The target is an ADP-ribosylglycohydrolase family protein from Streptomycetaceae, or possibly one domain of it. Its site consists of an exposed strand edge, flanked by helices and loops that mix hydrophobic and acidic side chains.

Target sequence: MAATLSAYAVANAAHVSQSWAWKARDAGIIHAPYTEEDVIALQVYACVAQLVWPGERRVRSEKHGLELWQSLAVNAAREAMSDPLTSAETVLWVLQDAALLATTAGERAALELDQLRGRTAFRLPLGEWIAQVPQTLAQLPTSRPRKPRPPMTAA

Starting minibinder, 90 residues: MEKLKTEFYKSKDGNYEVRVSLLEDKNGKLFIAPTGKPRYYSKKKGKWVDLPRLFLSVKDEDDLDESVDFMFNFHKELVEKEEKKEKKKK

All structures and binding outcomes described here are computed, and none is measured.

In the starting complex, binder R53 and F55 form backbone hydrogen bonds with target L101 and A99, pairing strand with strand. On one side, binder F31 lies against the target helix bearing L68, S71 and L72. On the other, the binder's helix sets F74 and L78 against a patch formed by target L100, A110, L111 and Q115. Each mutant is made from, and compared with, the best design so far, called the parent.

## Mutant 1: L54K

With L54K, the design is predicted to be a poorer binder than the parent. Binder L54 sits in the pairing strand and rests on target L100. Lysine keeps that contact, reaches target A98 and hydrogen-bonds to target Q115, but binder F74 loses its hold on L100, and binder A33 and K37 also give up contacts. A charge probably disturbs this hydrophobic cluster by more than the new bond repays. Leucine stays.

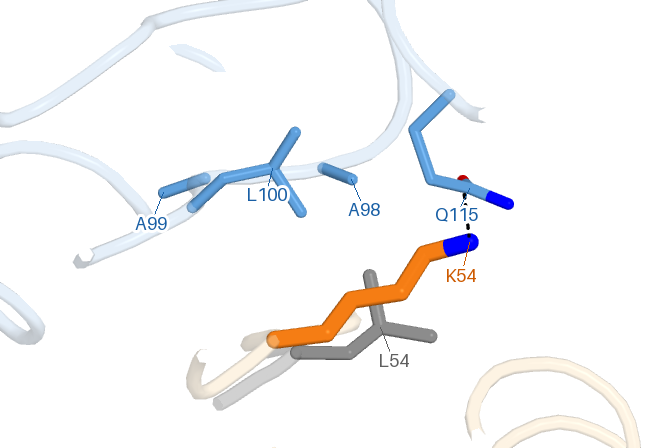
L54K, with the old side chain in gray, the new one in orange, and target A98, A99, L100 and Q115 in blue. In every panel, a dashed line is a polar contact in that particular model; only those that persist from model to model count as bonds in the text.

## Mutant 2: M1L

Relative to the parent, M1L is modelled as an equivalent binder. The N-terminal methionine only grazes target N75, whereas leucine settles against it. Among other shifts, binder R53 gains a salt bridge to target E79 while binder A33 loses contact with that glutamate. These changes bring no clear advantage, and the mutation is not kept.

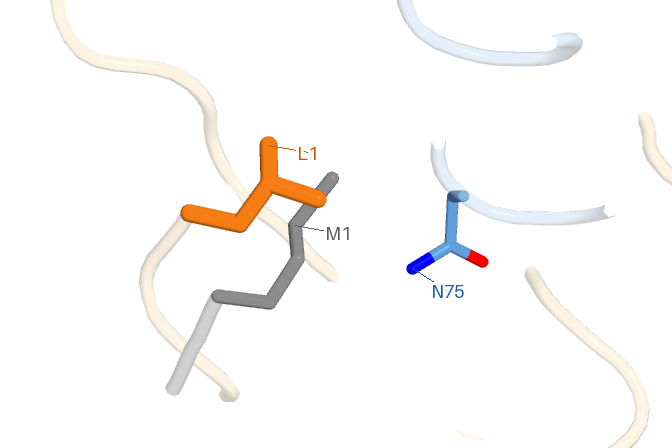
M1L beside target N75.

## Mutant 3: K37S

The K37S mutant is predicted to bind tighter than the parent. The lysine, in a binder loop, lies against target L85, hydrogen-bonds to T103 and forms a salt bridge with E107. Serine merely brushes target D83 and L85, so the contacts do not explain the gain. One possibility is that ordering and desolvating a long, flexible lysine costs more than its bonds return. This mutant becomes the parent.

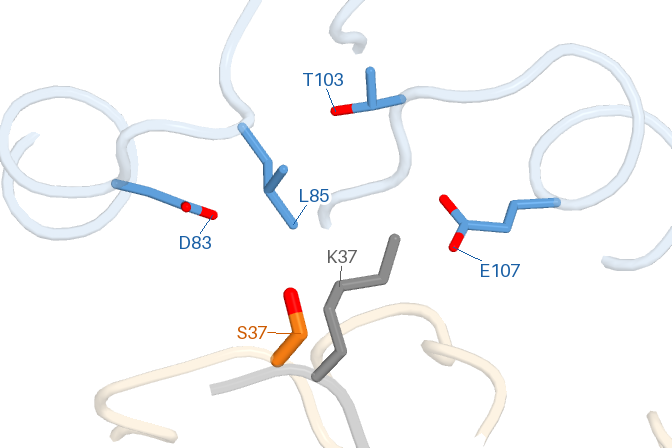
K37S with target D83, L85, T103 and E107.

## Mutant 4: L54Y

Once L54Y is in the sequence, affinity is expected to be far lower. Leucine fits against target L100, but with tyrosine the binder cannot be placed reliably, so its new contacts are unknown. A rigid ring with a polar tip may be too large for the space beside the paired strands. The parent is retained.

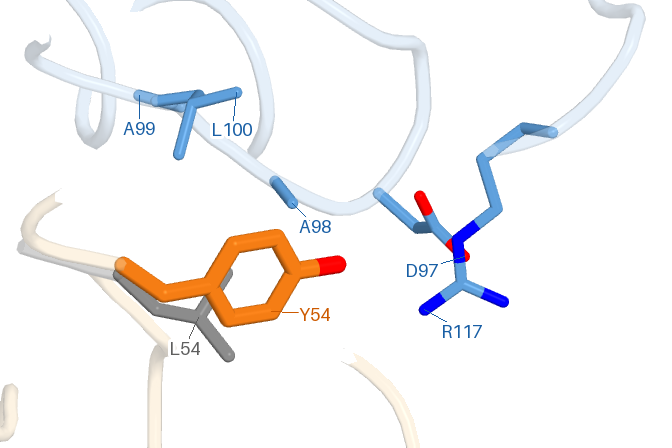
L54Y with target D97, A98, A99, L100 and R117.

## Mutant 5: K29P, A33K, L54S, L78M

With the parent as the baseline, K29P, A33K, L54S and L78M together sharply lower predicted affinity. In the parent, binder K29 touches target L68, A33 meets target E79, L54 meets target L100, and L78 meets target A110 and Q115. No dependable complex emerges for the mutant. Proline may distort its strand and serine removes hydrophobic surface, but no single mutation can be blamed. All four are dropped.

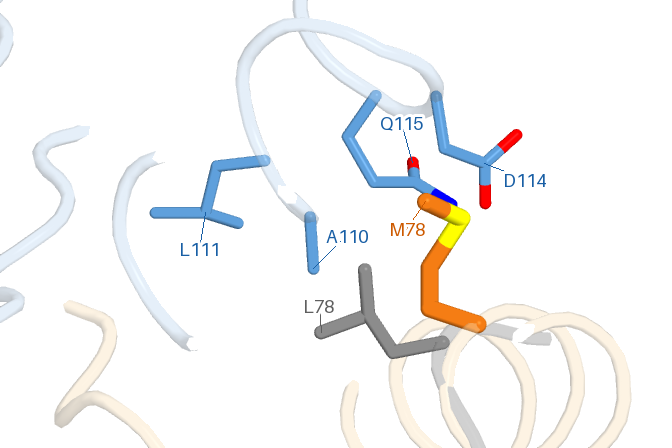
L78M, with the mutant laid onto the parent's pose, near target A110, L111, D114 and Q115.

## Mutant 6: F74Y

F74Y gives what is predicted to be a much poorer binder than the parent. From the binder helix, phenylalanine contacts target L100, L111 and Q115, of which tyrosine keeps only L100. The added hydroxyl is probably hard to accommodate in this largely nonpolar patch, and a new hydrogen bond from binder S37 to target E107 does not compensate. The mutation is discarded.

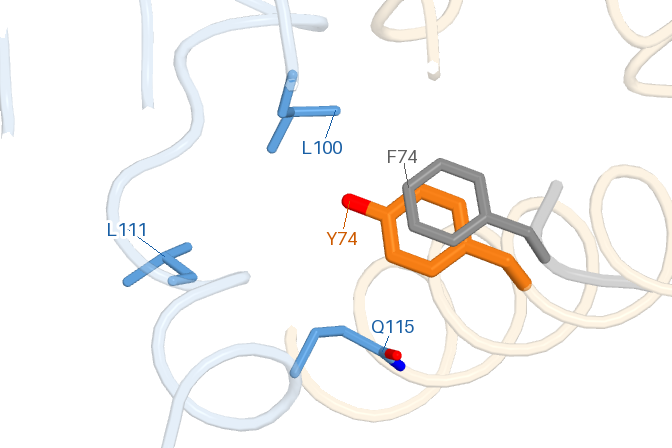
F74Y with target L100, L111 and Q115.

## Mutant 7: S57V

Compared with the parent, S57V makes a far weaker binder in the model. Serine, further along the pairing strand, only skims target L68 and L72. Valine presses against both, and binder K81 gains a salt bridge to target D114. These apparently favorable contacts leave the loss unexplained, and they show that a fuller interface need not be a better one. Serine stays.

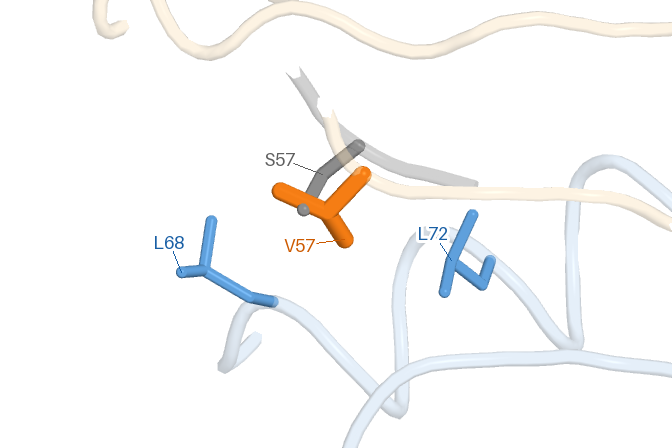
S57V with target L68 and L72.

## Mutant 8: E82L

Set against the parent, the E82L mutant is computed to bind tighter. The glutamate, on the binder helix, has no lasting target contact, while leucine reaches target A110. Binder R53 gains a salt bridge to target E79 while packing less closely on target D83, and binder K81 pairs with target D114. Leucine plausibly extends the hydrophobic face of the helix and removes a negative charge near an acidic surface. E82L joins K37S in the parent.

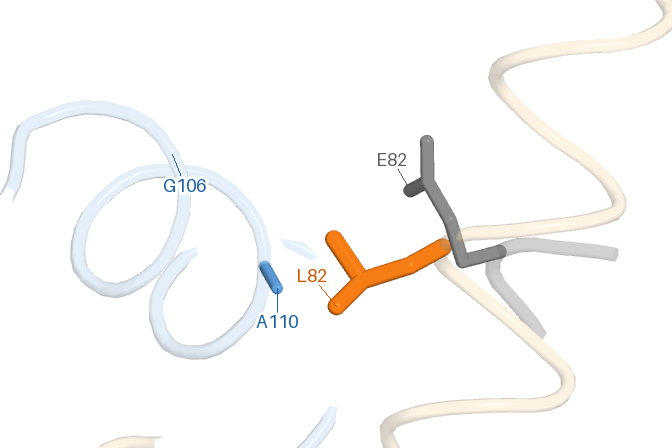
E82L with target G106 and A110.

## Mutant 9: M1Y

With M1Y in place, predicted affinity is much lower. Where methionine scarcely reaches target N75, tyrosine lies against it and hydrogen-bonds to the backbone of target S71. The contacts offer no clear cause for the loss. Since leucine is tolerated here, the bulk or polarity of the ring may be responsible. The parent stands.

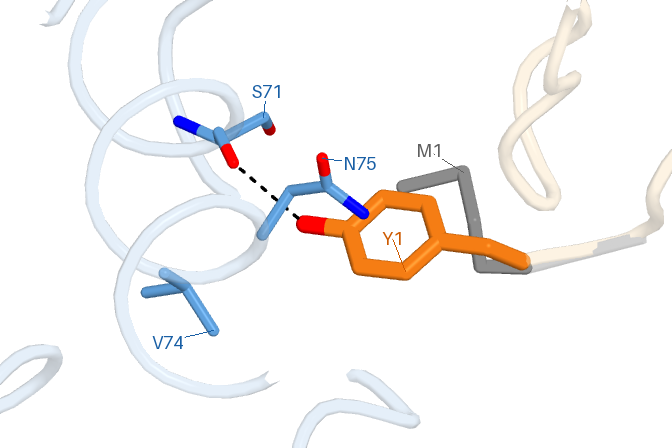
M1Y with target S71, V74 and N75.

## Mutant 10: F31P, R53Q, L56A, S57T

Taken together, F31P, R53Q, L56A and S57T lower modelled affinity far below the parent's. Binder F31 normally covers target L68, S71 and L72, and binder R53 forms salt bridges with target E79 and D83. The other two positions make only glancing contact. The mutant has no reliable binding geometry. Losing both an aromatic anchor and a well-placed charge could account for this, although the effects cannot be separated. None is kept.

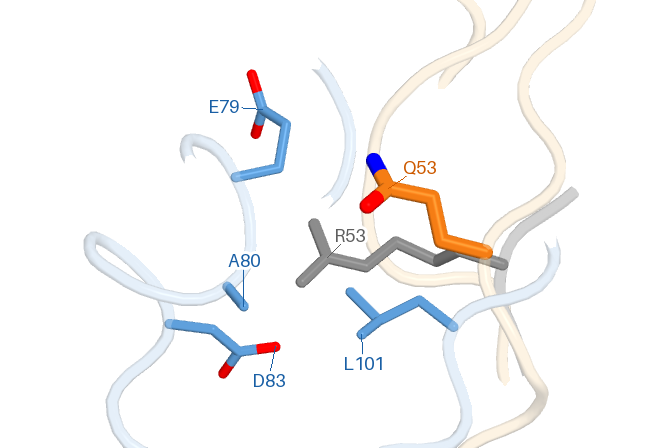
R53Q, with the mutant laid onto the parent's pose, near target E79, A80, D83 and L101.

## Mutant 11: A33S, D50N, D69K, F74W

Carrying A33S, D50N, D69K and F74W, the design is predicted to be a better binder than the parent. Binder F74 contacts target L100 and Q115 in this parent, whereas tryptophan spans two target leucines, L100 and L111. Binder N50 rests against target E107, which the aspartate hardly reaches. Binder S33 comes into light contact with target N75 and E79, and position 69 has no steady contact before or after.

Broader hydrophobic coverage and less negative charge facing an acidic site are both plausible contributions, but no mutation is tested alone. All four pass into the new parent.

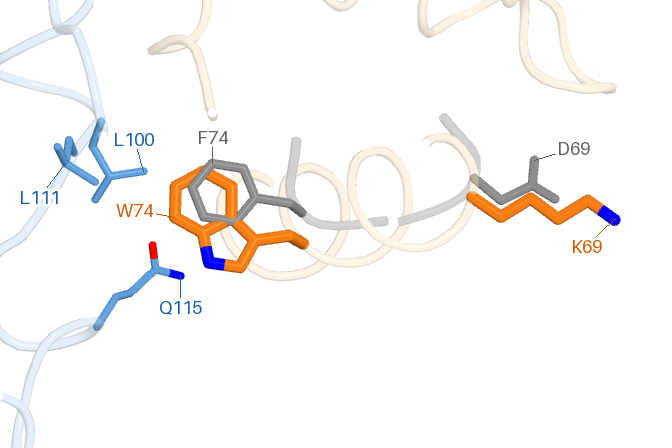
F74W and D69K, with target L100, L111 and Q115.

## Mutant 12: N27L

Relative to the parent, N27L is expected to make a poorer binder. The loop asparagine lies at the fringe of target H64 and G65, while leucine contacts target G28 instead. New contacts form around target N75 and E79, but binder K29 and F31 both leave target L68, and binder S37 loses its hydrogen bond to target E107. The leucine may draw the binder into a less favorable position. Asparagine stays.

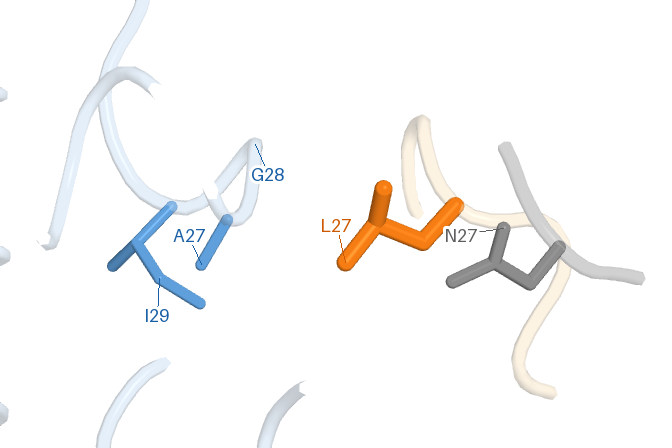
N27L, with the parent laid onto the mutant's pose, near target A27, G28 and I29.

## Mutant 13: N50D, L56M, W74F, L82E

The mutant combining N50D, L56M, W74F and L82E is predicted to bind more weakly than the parent. Three of these mutations restore starting residues. Binder D50 puts a like charge beside target E107, F74 exchanges target L111 for Q115, and E82 gives up target A110. Binder position 56 remains marginal. The result agrees with the earlier gain from E82L alone, though it cannot apportion the loss. The parent is unchanged.

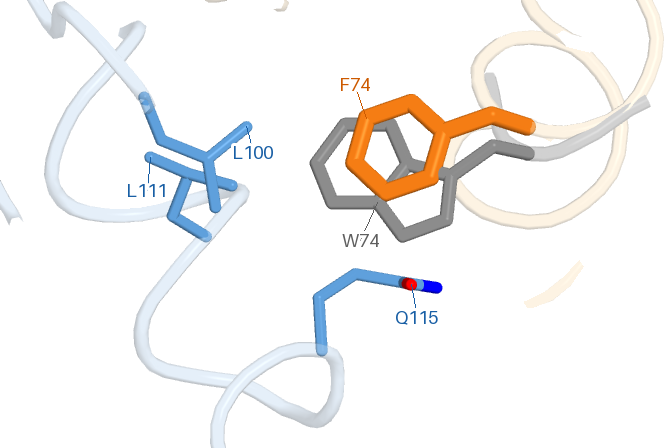
W74F with target L100, L111 and Q115.

## Mutant 14: S37Y

Once S37Y is introduced, computed affinity is far lower. In this parent, the serine hydrogen-bonds to target E107. Tyrosine instead bonds to target D83 and lies against it and L85, while binder N50 and L78 lose their contacts with target E107 and Q115, respectively. Since serine also outperforms lysine, this loop position seems to suit a small side chain that lets the rest of the interface settle. Serine is retained.

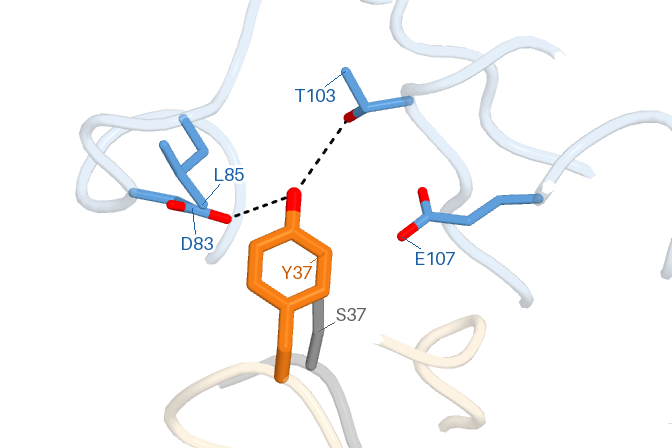
S37Y with target D83, L85, T103 and E107.

## Mutant 15: L54I

L54I keeps predicted affinity at about the parent's level. Isoleucine preserves the contact with target L100 and adds target A98, although binder N50 and L78 slip from target E107 and Q115. Read alongside lysine and tyrosine, this suggests that the position prefers a medium-sized aliphatic group but tolerates different branching. With no clear gain, leucine stays.

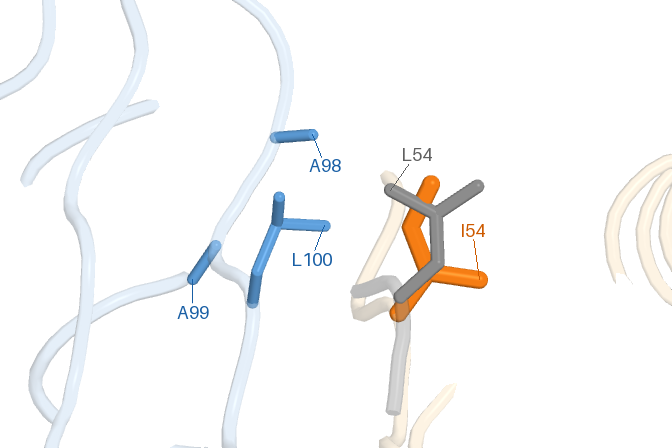
L54I with target A98, A99 and L100.

## Mutant 16: K10R

K10R in the binder is modelled as on par with the parent. Neither side chain makes a persistent target contact from this position in the first strand, and the positive charge is conserved, so the interface presumably feels little difference. The mutation is not adopted.

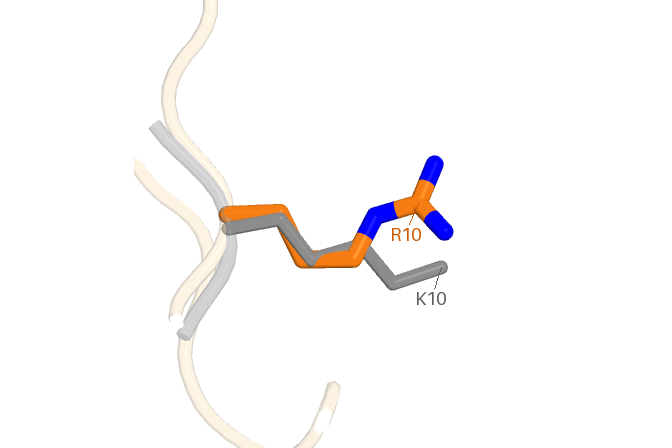
K10R, with no target residue close enough to be drawn.

## Mutant 17: F31H, N50H, L51Y, L82I

Relative to the parent, F31H, N50H, L51Y and L82I are predicted to make a far poorer binder. In the parent, binder F31 covers target L68, S71 and L72, and binder L82 meets target A110. Binder N50 and, faintly, L51 touch target E107. The mutant cannot be positioned with confidence. A polar histidine facing two leucines is a reasonable suspect, but the other mutations may share the cost. All are discarded.

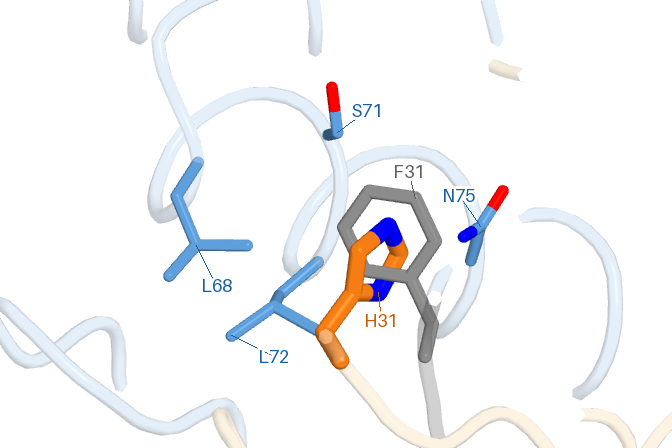
F31H with target L68, S71, L72 and N75.

## Mutant 18: N73D

The N73D mutant and the parent are expected to bind about equally. Although it neighbors W74 in the binder helix, position 73 has no steady target contact as either asparagine or aspartate. An added negative charge thus seems tolerable outside the contact surface. The parent is retained.

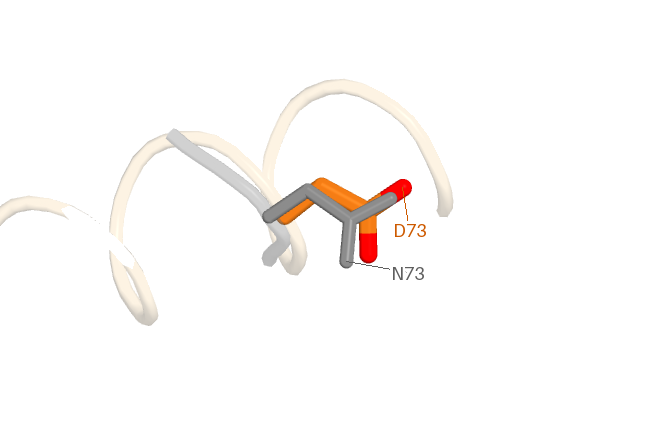
N73D, with no target residue near enough to be drawn.

## The resulting design

The best design is mutant 11, which carries A33S, K37S, D50N, D69K, F74W and E82L. It is predicted to bind far better than the starting design, and its interface is modelled with confidence.

Final sequence: MEKLKTEFYKSKDGNYEVRVSLLEDKNGKLFISPTGSPRYYSKKKGKWVNLPRLFLSVKDEDDLDESVKFMFNWHKELVEKLEKKEKKKK

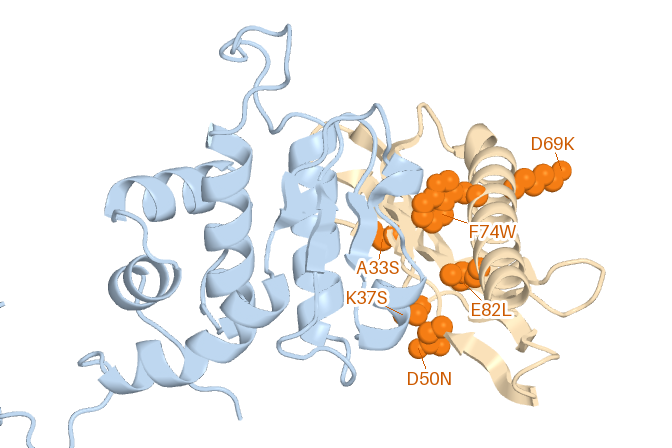
The whole final complex, with the target in pale blue, the binder in pale orange, and side chains that differ from the start as orange spheres.

## What the target wants from a binder

The predictions favor a paired strand with hydrophobic support on both sides. Binder R53 and F55 supply the backbone hydrogen bonds, with the arginine also bridging target E79 and D83 and the phenyl ring contacting target A76, E79, A99 and L101. Between them, position 54 suits leucine or isoleucine against target L100. On one flank, binder F31 covers target L68, S71 and L72, though its replacements are tested only in combination. On the other, binder W74, L78 and L82 form a nonpolar face over target L100, A110, L111 and Q115. Near target E107, the favored design uses neutral polar residues, a small serine at 37 and asparagine at 50.

The predictions argue against tyrosine at binder positions 1, 37, 54 and 74, lysine at 54, valine at 57 and leucine at 27. They also disfavor an acidic residue at 82 and, less certainly, at 50. Several of these substitutions add local contacts and still lower predicted affinity, so a new contact is best judged by what happens to the whole interface.